The target is a DUF4258 domain-containing protein from Candidatus Giovannonibacteria, and the sequence shown may be one domain of it. The binding site spans a set of strands and neighbouring helices, and the binder is a nanobody of 112 residues.

Target sequence: MDYELTRHAKERMTERRISEKLLESAILHPNKLLYDEKDKIMFKKLYAGDKRLLIVVAERAKNNLKIITIIDTSKPEEYL

Starting nanobody: EVQLVESGGGLVQAGGSLRLSCVASGITIKKDVLAWYRQPPGNERDWVATILGGDKSYADSVKGRFTVSRDNAKNTLYLQMNSLEPEDTATYYCWDYNIPIWGQGTLVTVSS

In silico complex, binder last:
């Protein structure tokens, strides 16, 4: 699945030190996936030995994902 | 029954401020990824802001002017909108990514 990063999402990934490899892992192999019937989708991926959670907020468009923002948390049990 | 109800919209002059509210019922929003979206007349809904806990993010077009926040005791999401511009005219919706439902929206009209 192809994706594009918004300018905001790129800045957030740099700020939070999230690699594109990890982002792609969350999209392809999420621990949890939530979506509406139109275009809103959220991927949740455990990482760093399941001690951290990456949340990827995106919009689906035809053959592409538009990555709106990411959230990185040390409280996976609270937010998964 | 899960509901999100937006309020606080209205007519305001450019440069003015408004505070929008979104009251949730049937769920507790404390642990949810919440967002504000807006739909300008005749256009698609555009992302405005997202909040989880204390982590907030904003679309470039509103950064520095809008602030998202929440009050967990009142189960309410807020959007403080300052320095409003005519381009901010839209129906504003709250959104819960954990339980994907939309409210009915609240109209904000910014006149020049």
């Amino acid at each position: 699945m192809d994706y594009e990063l918004t300018r905001h999402a790129k800045e957030r990934m740099t700020e939070r030190r999230i690699s594109e490899k990890l982002l792609e892992s969350a999209i392809l192999h999420p621990n949890k996936l939530l979506y509406d019937e139109k275009d809103k989708i959220m991927f949740k991926k455990l990482y760093a030995g399941d001690k951290r959670l990456l949340i990827v907020v995106a919009e689906r468009a035809k053959n592409n994902l538009k990555i709106i923002t990411i959230i990185d948390t040390s409280k996976p049990e609270e937010y998964l | 029954e899960v509901q999100l109800v937006e309020s606080g919209g209205g007519l305001v002059q450019a440069g003015g401020s408004l505070r929008l509210s979104c009251v949730a019922s049937g769920i507790t929003i404390k642990k949810d990824v919440l967002a504000w979206y807006r739909q300008p007349p005749g256009n698609e809904r555009d992302w405005v802001a997202t909040i989880l806990g204390g982590d907030k993010s904003y679309a470039d077009s509103v950064k520095g002017r809008f602030t998202v926040s929440r009050d967990n005791a009142k189960n309410t999401l807020y959007l403080q909108m300052n320095s409003l511009e005519p381009e901010d005219t839209a129906t504003y919706y709250c959104w819960d990514y954990n339980i994907p439902i939309w409210g009915q929206g609240t109209l904000v009209t910014v006149s020049s």

All structures and binding effects here come from computation, not measurement. Residues are numbered sequentially along each chain, without an antibody scheme.

The target's strands present nonpolar residues such as L34, M42, I55, V57 and I71, alongside K40, K44 and T69. Its helices add H8, R12, R16, E78 and Y79. The nanobody meets them with its framework and its three binding loops, CDR1 to CDR3. Each step makes one mutation in the baseline, the best design so far.

Step 1. What consequence does T50→N, in CDR2, have for binding?

Result: Predicted binding becomes weaker, so T50 stays. This threonine rests against target T69, whereas the asparagine variant cannot be placed with confidence. The contact may suit threonine's methyl group better than a more polar amide.

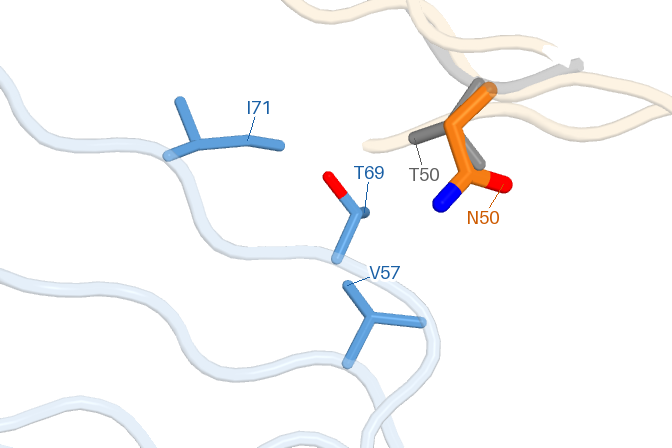
Binder T50→N, with the old side chain gray, the new one orange, and target V57, T69 and I71 blue. The close-ups each come from a single predicted structure, whose polar contacts are dashed; the text goes by what most predictions agree on, which may be fewer bonds.

Step 2. What does L52→F, in CDR2, do to the interaction?

Result: It greatly loosens the modelled interaction and is dropped. The leucine lies against target I71 and Y79, and no reliable complex emerges with phenylalanine. Both side chains are hydrophobic, so the ring's size or shape is the likely problem.

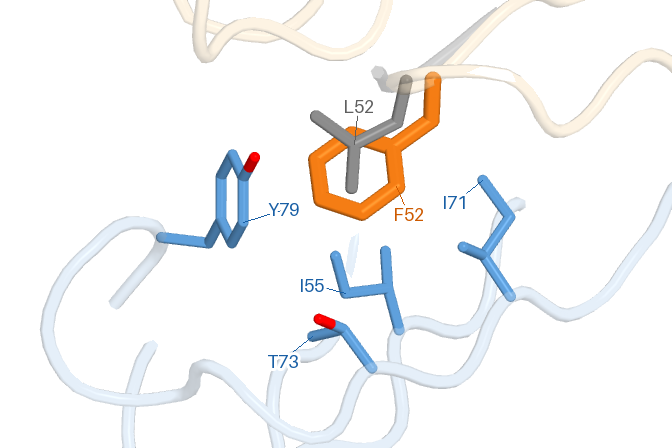
Binder L52→F with target I55, I71, T73 and Y79.

Step 3. Is L52→W good or bad for binding?

Result: Bad; predicted binding drops sharply, and L52 stays. Tryptophan puts a still larger ring where leucine meets target I71 and Y79. It may crowd them, though the variant's structure is too uncertain to show this.

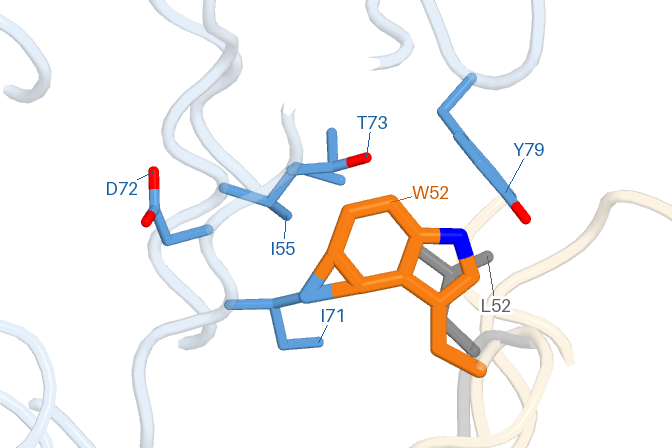
Binder L52→W with target I55, I71, D72, T73 and Y79.

Step 4. Is N98→T, in CDR3, expected to enhance or reduce affinity?

Result: It is expected to reduce it, so the baseline stands. The asparagine only grazes target L34, M42 and K44, and the threonine variant has no dependable placement. These contacts do not explain the loss.

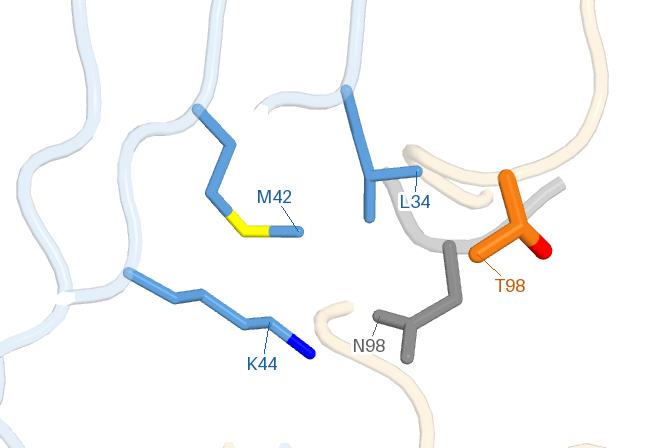
Binder N98→T with target L34, M42 and K44.

Step 5. What happens to binding with D55→N, in CDR2?

Result: Computed binding becomes weaker, and D55 is retained. The aspartate forms salt bridges with target R12 and R16 and touches I71. Asparagine has nearly the same shape but no charge, so losing the attraction to the arginines is the probable cause, although its own contacts remain uncertain.

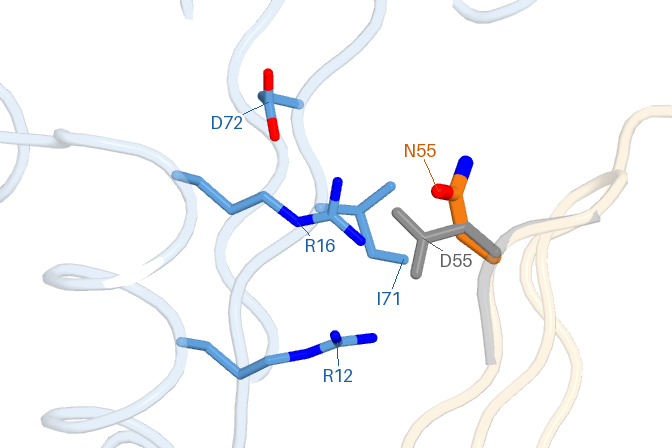
Binder D55→N with target R12, R16, I71 and D72.

Step 6. How does L52→Y affect the interaction?

Result: It loosens the predicted interaction severely and is discarded. Leucine's fit against target I71 and Y79 gives way to a complex that cannot be modelled confidently. As with phenylalanine and tryptophan, an aromatic ring seems a poor match here.

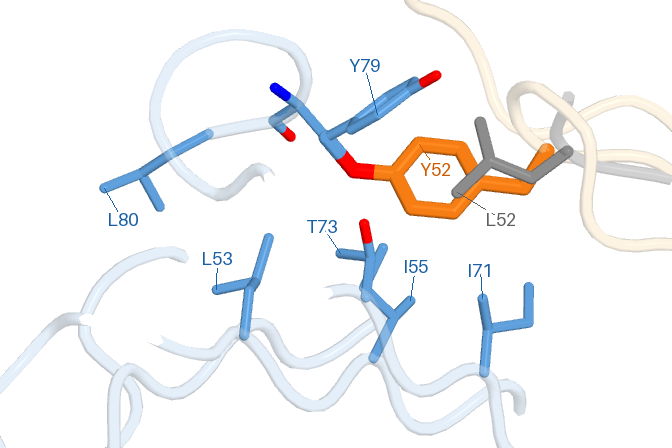
Binder L52→Y with target L53, I55, I71, T73, Y79 and L80.

Step 7. Y58→G, in CDR2: good or bad for binding?

Result: Good; predicted affinity rises greatly, and this becomes the baseline. Both tyrosine and glycine only brush target H8, so direct contacts do not account for the gain. Removing the ring might let nearby parts of the nanobody settle more favorably.

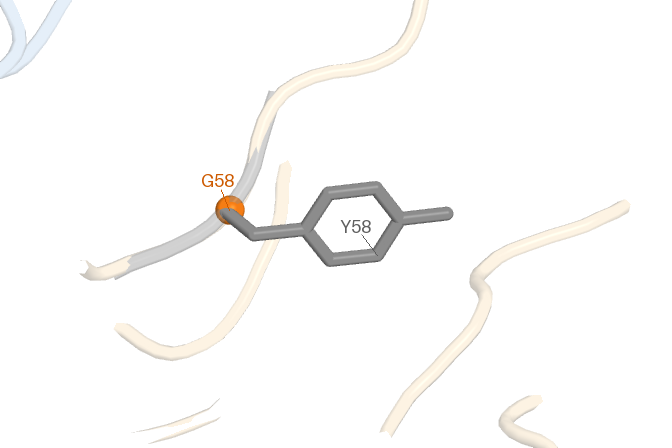
Binder Y58→G, with no target residue close enough to draw.

Step 8. Should we expect N98→S to raise or lower affinity?

Result: It is expected to lower it, so it is not kept. In the current baseline, N98 sits against target L34, which the shorter serine scarcely reaches. That reduced contact may explain the loss.

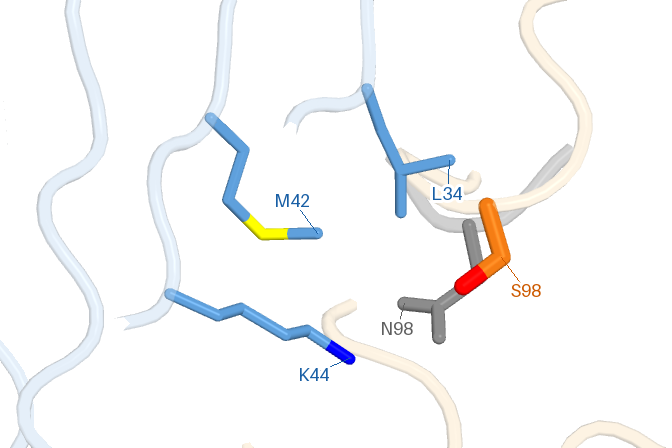
Binder N98→S with target L34, M42 and K44.

Step 9. What consequence does N98→P have for binding?

Result: Predicted binding becomes much weaker, and the baseline holds. Asparagine contacts target L34, while the proline variant finds no convincing position on the target. Proline restricts the backbone and removes its amide hydrogen, which could distort CDR3.

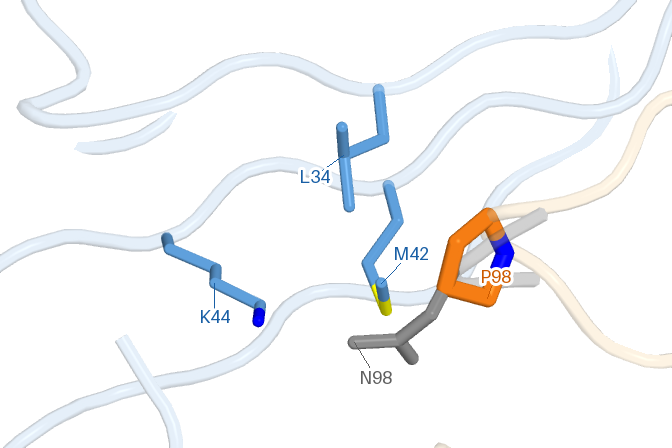
Binder N98→P with target L34, M42 and K44.

Step 10. What does N98→D do to the interaction?

Result: It tightens the modelled interaction, and D98 joins G58 in the baseline. The residue trades its packing against target L34 for a salt bridge with target K44. Aspartate is about the size of asparagine, so the gain probably comes from placing a negative charge near the lysine.

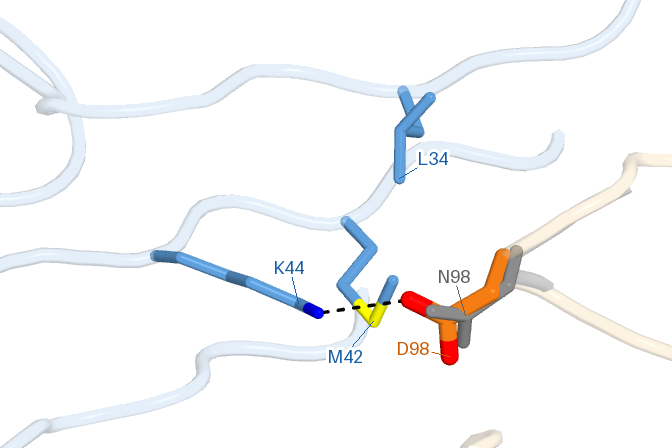
Binder N98→D with target L34, M42 and K44.

Step 11. Does D98→G help or hurt binding?

Result: It hurts; predicted binding falls steeply, so D98 stays. Glycine has no side chain to pair with target K44, and it may also make the loop too flexible. How this variant would sit on the target is unclear.

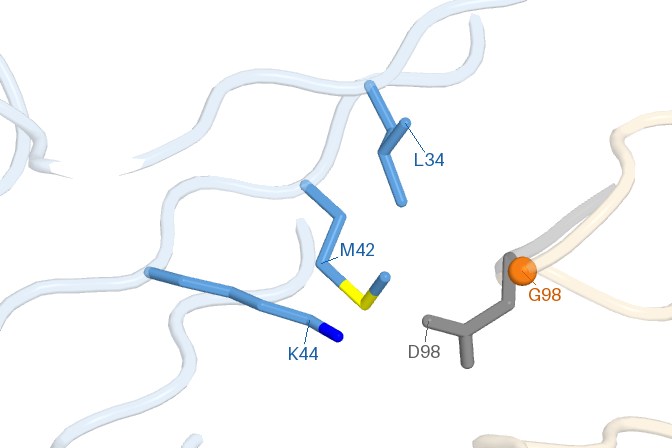
Binder D98→G with target L34, M42 and K44.

Step 12. Is G53→L, in CDR2, expected to enhance or reduce affinity?

Result: It is expected to reduce it greatly and is dropped. Glycine makes only slight contact with target Y79, and leucine yields no trustworthy arrangement. The loop may lack room for a side chain, or need a bend that glycine adopts more easily.

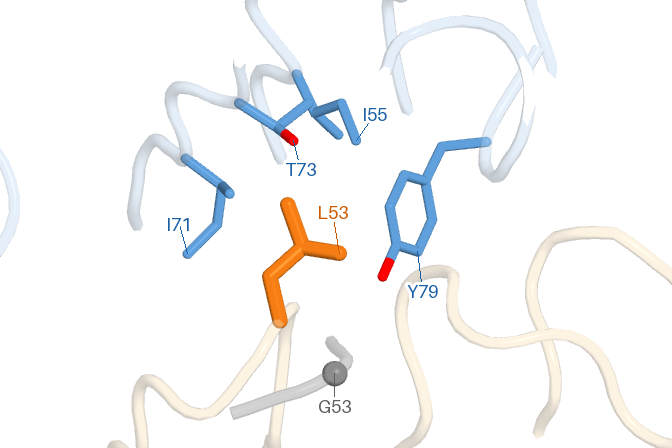
Binder G53→L with target I55, I71, T73 and Y79.

Step 13. What happens to binding with P100→L, in CDR3?

Result: Computed binding becomes stronger, and L100 is carried forward. Proline lies against target Y35 and D36, whereas leucine meets L34 and Y35, plausibly a better match for a nonpolar side chain. Elsewhere, a backbone hydrogen bond between binder K56 and target R12, also seen in the starting design, returns and may contribute.

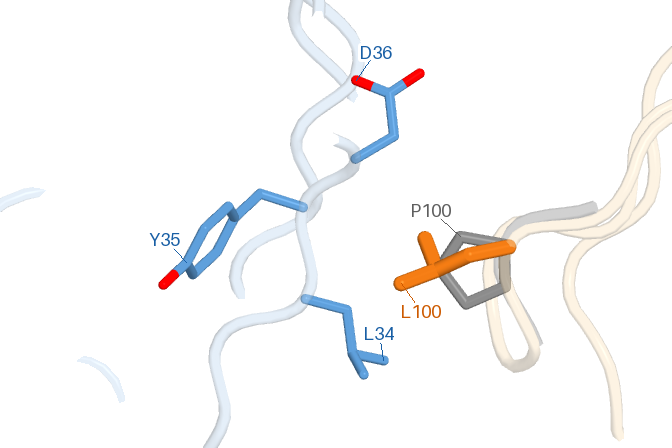
Binder P100→L with target L34, Y35 and D36.

Step 14. How does L100→N affect the interaction?

Result: It loosens the predicted interaction, so L100 remains. Asparagine hydrogen-bonds to the backbone of target Y35 and touches D36, but gives up leucine's packing against L34 and Y35. A polar group must shed water to make such a bond, which may be why the exchange does not pay.

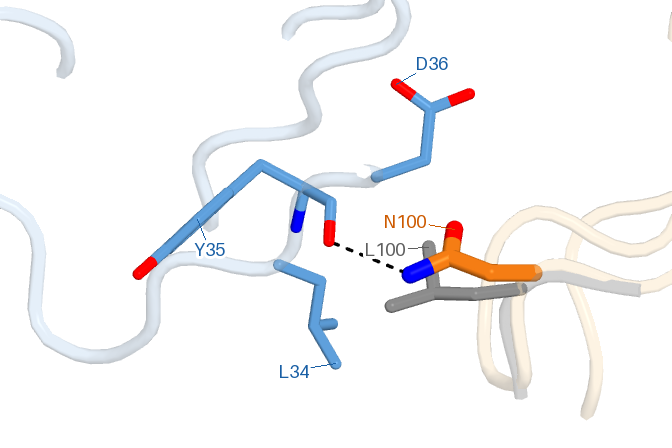
Binder L100→N with target L34, Y35 and D36.

Step 15. Is Y97→G, in CDR3, good or bad for binding?

Result: Bad; modelled binding drops, and Y97 stays. The tyrosine spans target K40, M42 and V57, while glycine merely skims L34 and M42. Binder W95 also loses its contact with target D36, suggesting that the ring both fills the interface and supports its own loop.

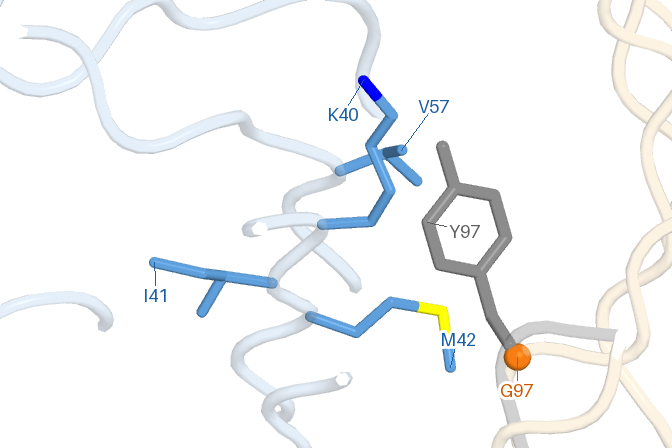
Binder Y97→G with target K40, I41, M42 and V57.

Step 16. With G58, D98 and L100 now in place, is L52→Y expected to raise or lower affinity?

Result: It is expected to lower it greatly, and L52 is kept. This time the tyrosine can be placed: it retains target I71, gains I55 and T73, and loses Y79. Touching more residues does not ensure a better fit, and leucine's seat between I71 and Y79 may matter more.

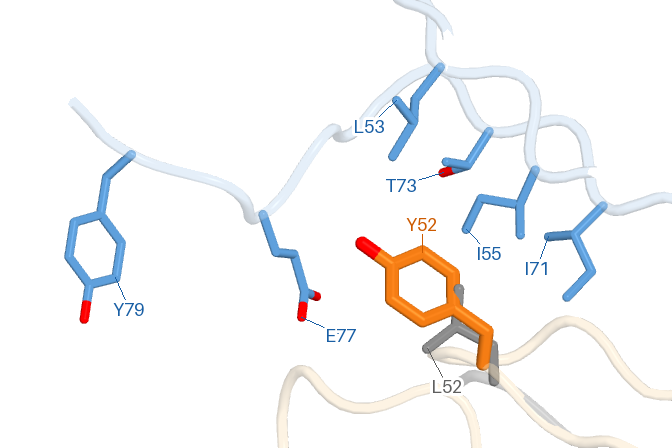
Binder L52→Y with target L53, I55, I71, T73, E77 and Y79.

Step 17. What consequence does G58→Q have for binding?

Result: Essentially none; predicted binding is about the same, and the baseline keeps G58. Glutamine, like glycine, hardly reaches target H8. This suggests that the gain in step 7 comes from removing tyrosine rather than from anything special about glycine.

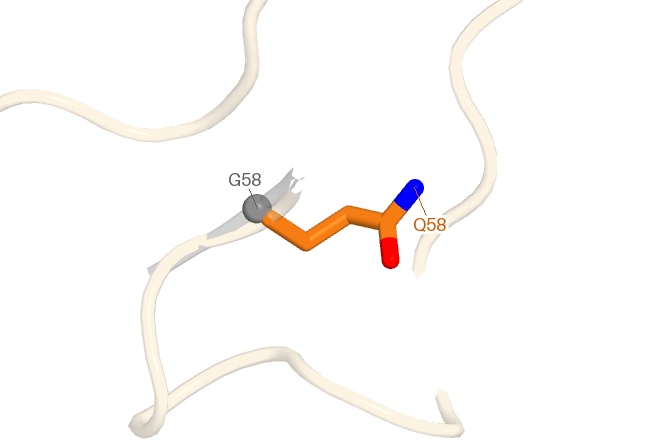
Binder G58→Q, with no target residue close enough to draw.

The best design overall carries Y58→G, N98→D and P100→L. It is predicted to bind far better than the starting nanobody, and its interface is modelled with confidence.

Final nanobody: EVQLVESGGGLVQAGGSLRLSCVASGITIKKDVLAWYRQPPGNERDWVATILGGDKSGADSVKGRFTVSRDNAKNTLYLQMNSLEPEDTATYYCWDYDILIWGQGTLVTVSS

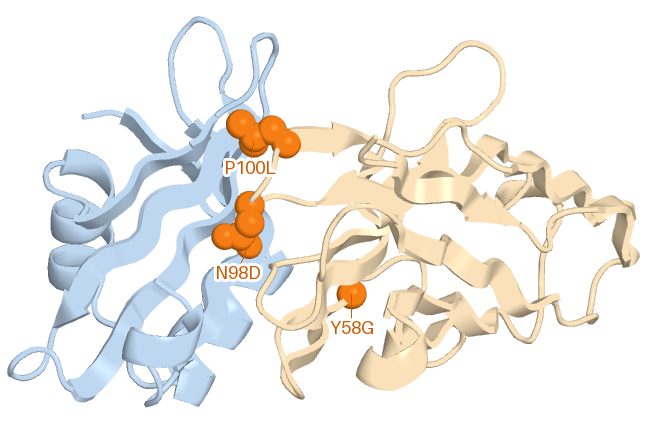
The final complex, with the target pale blue, the binder pale orange, and the side chains that differ from the start as orange spheres.

For this target, the predictions favor acidic side chains facing its positive charges: binder D55 beside target R12 and R16, and binder D98 beside target K44. They also favor well-fitted nonpolar contacts, with leucine at binder position 52 against target I71 and Y79, leucine at 100 against L34 and Y35, and tyrosine at 97 across K40, M42 and V57. Threonine is preferred to asparagine at binder position 50, against target T69. Binder V33, Y37, W47, S57, W95 and W102 also line the modelled interface, but their preferences are untested.

In the binder, the predictions argue against aromatic rings at 52, replacing G53 with a bulky leucine, neutral residues at 55 or 98, removing the ring at 97, and a polar asparagine at 100. At 58, they favor either glycine or glutamine over tyrosine.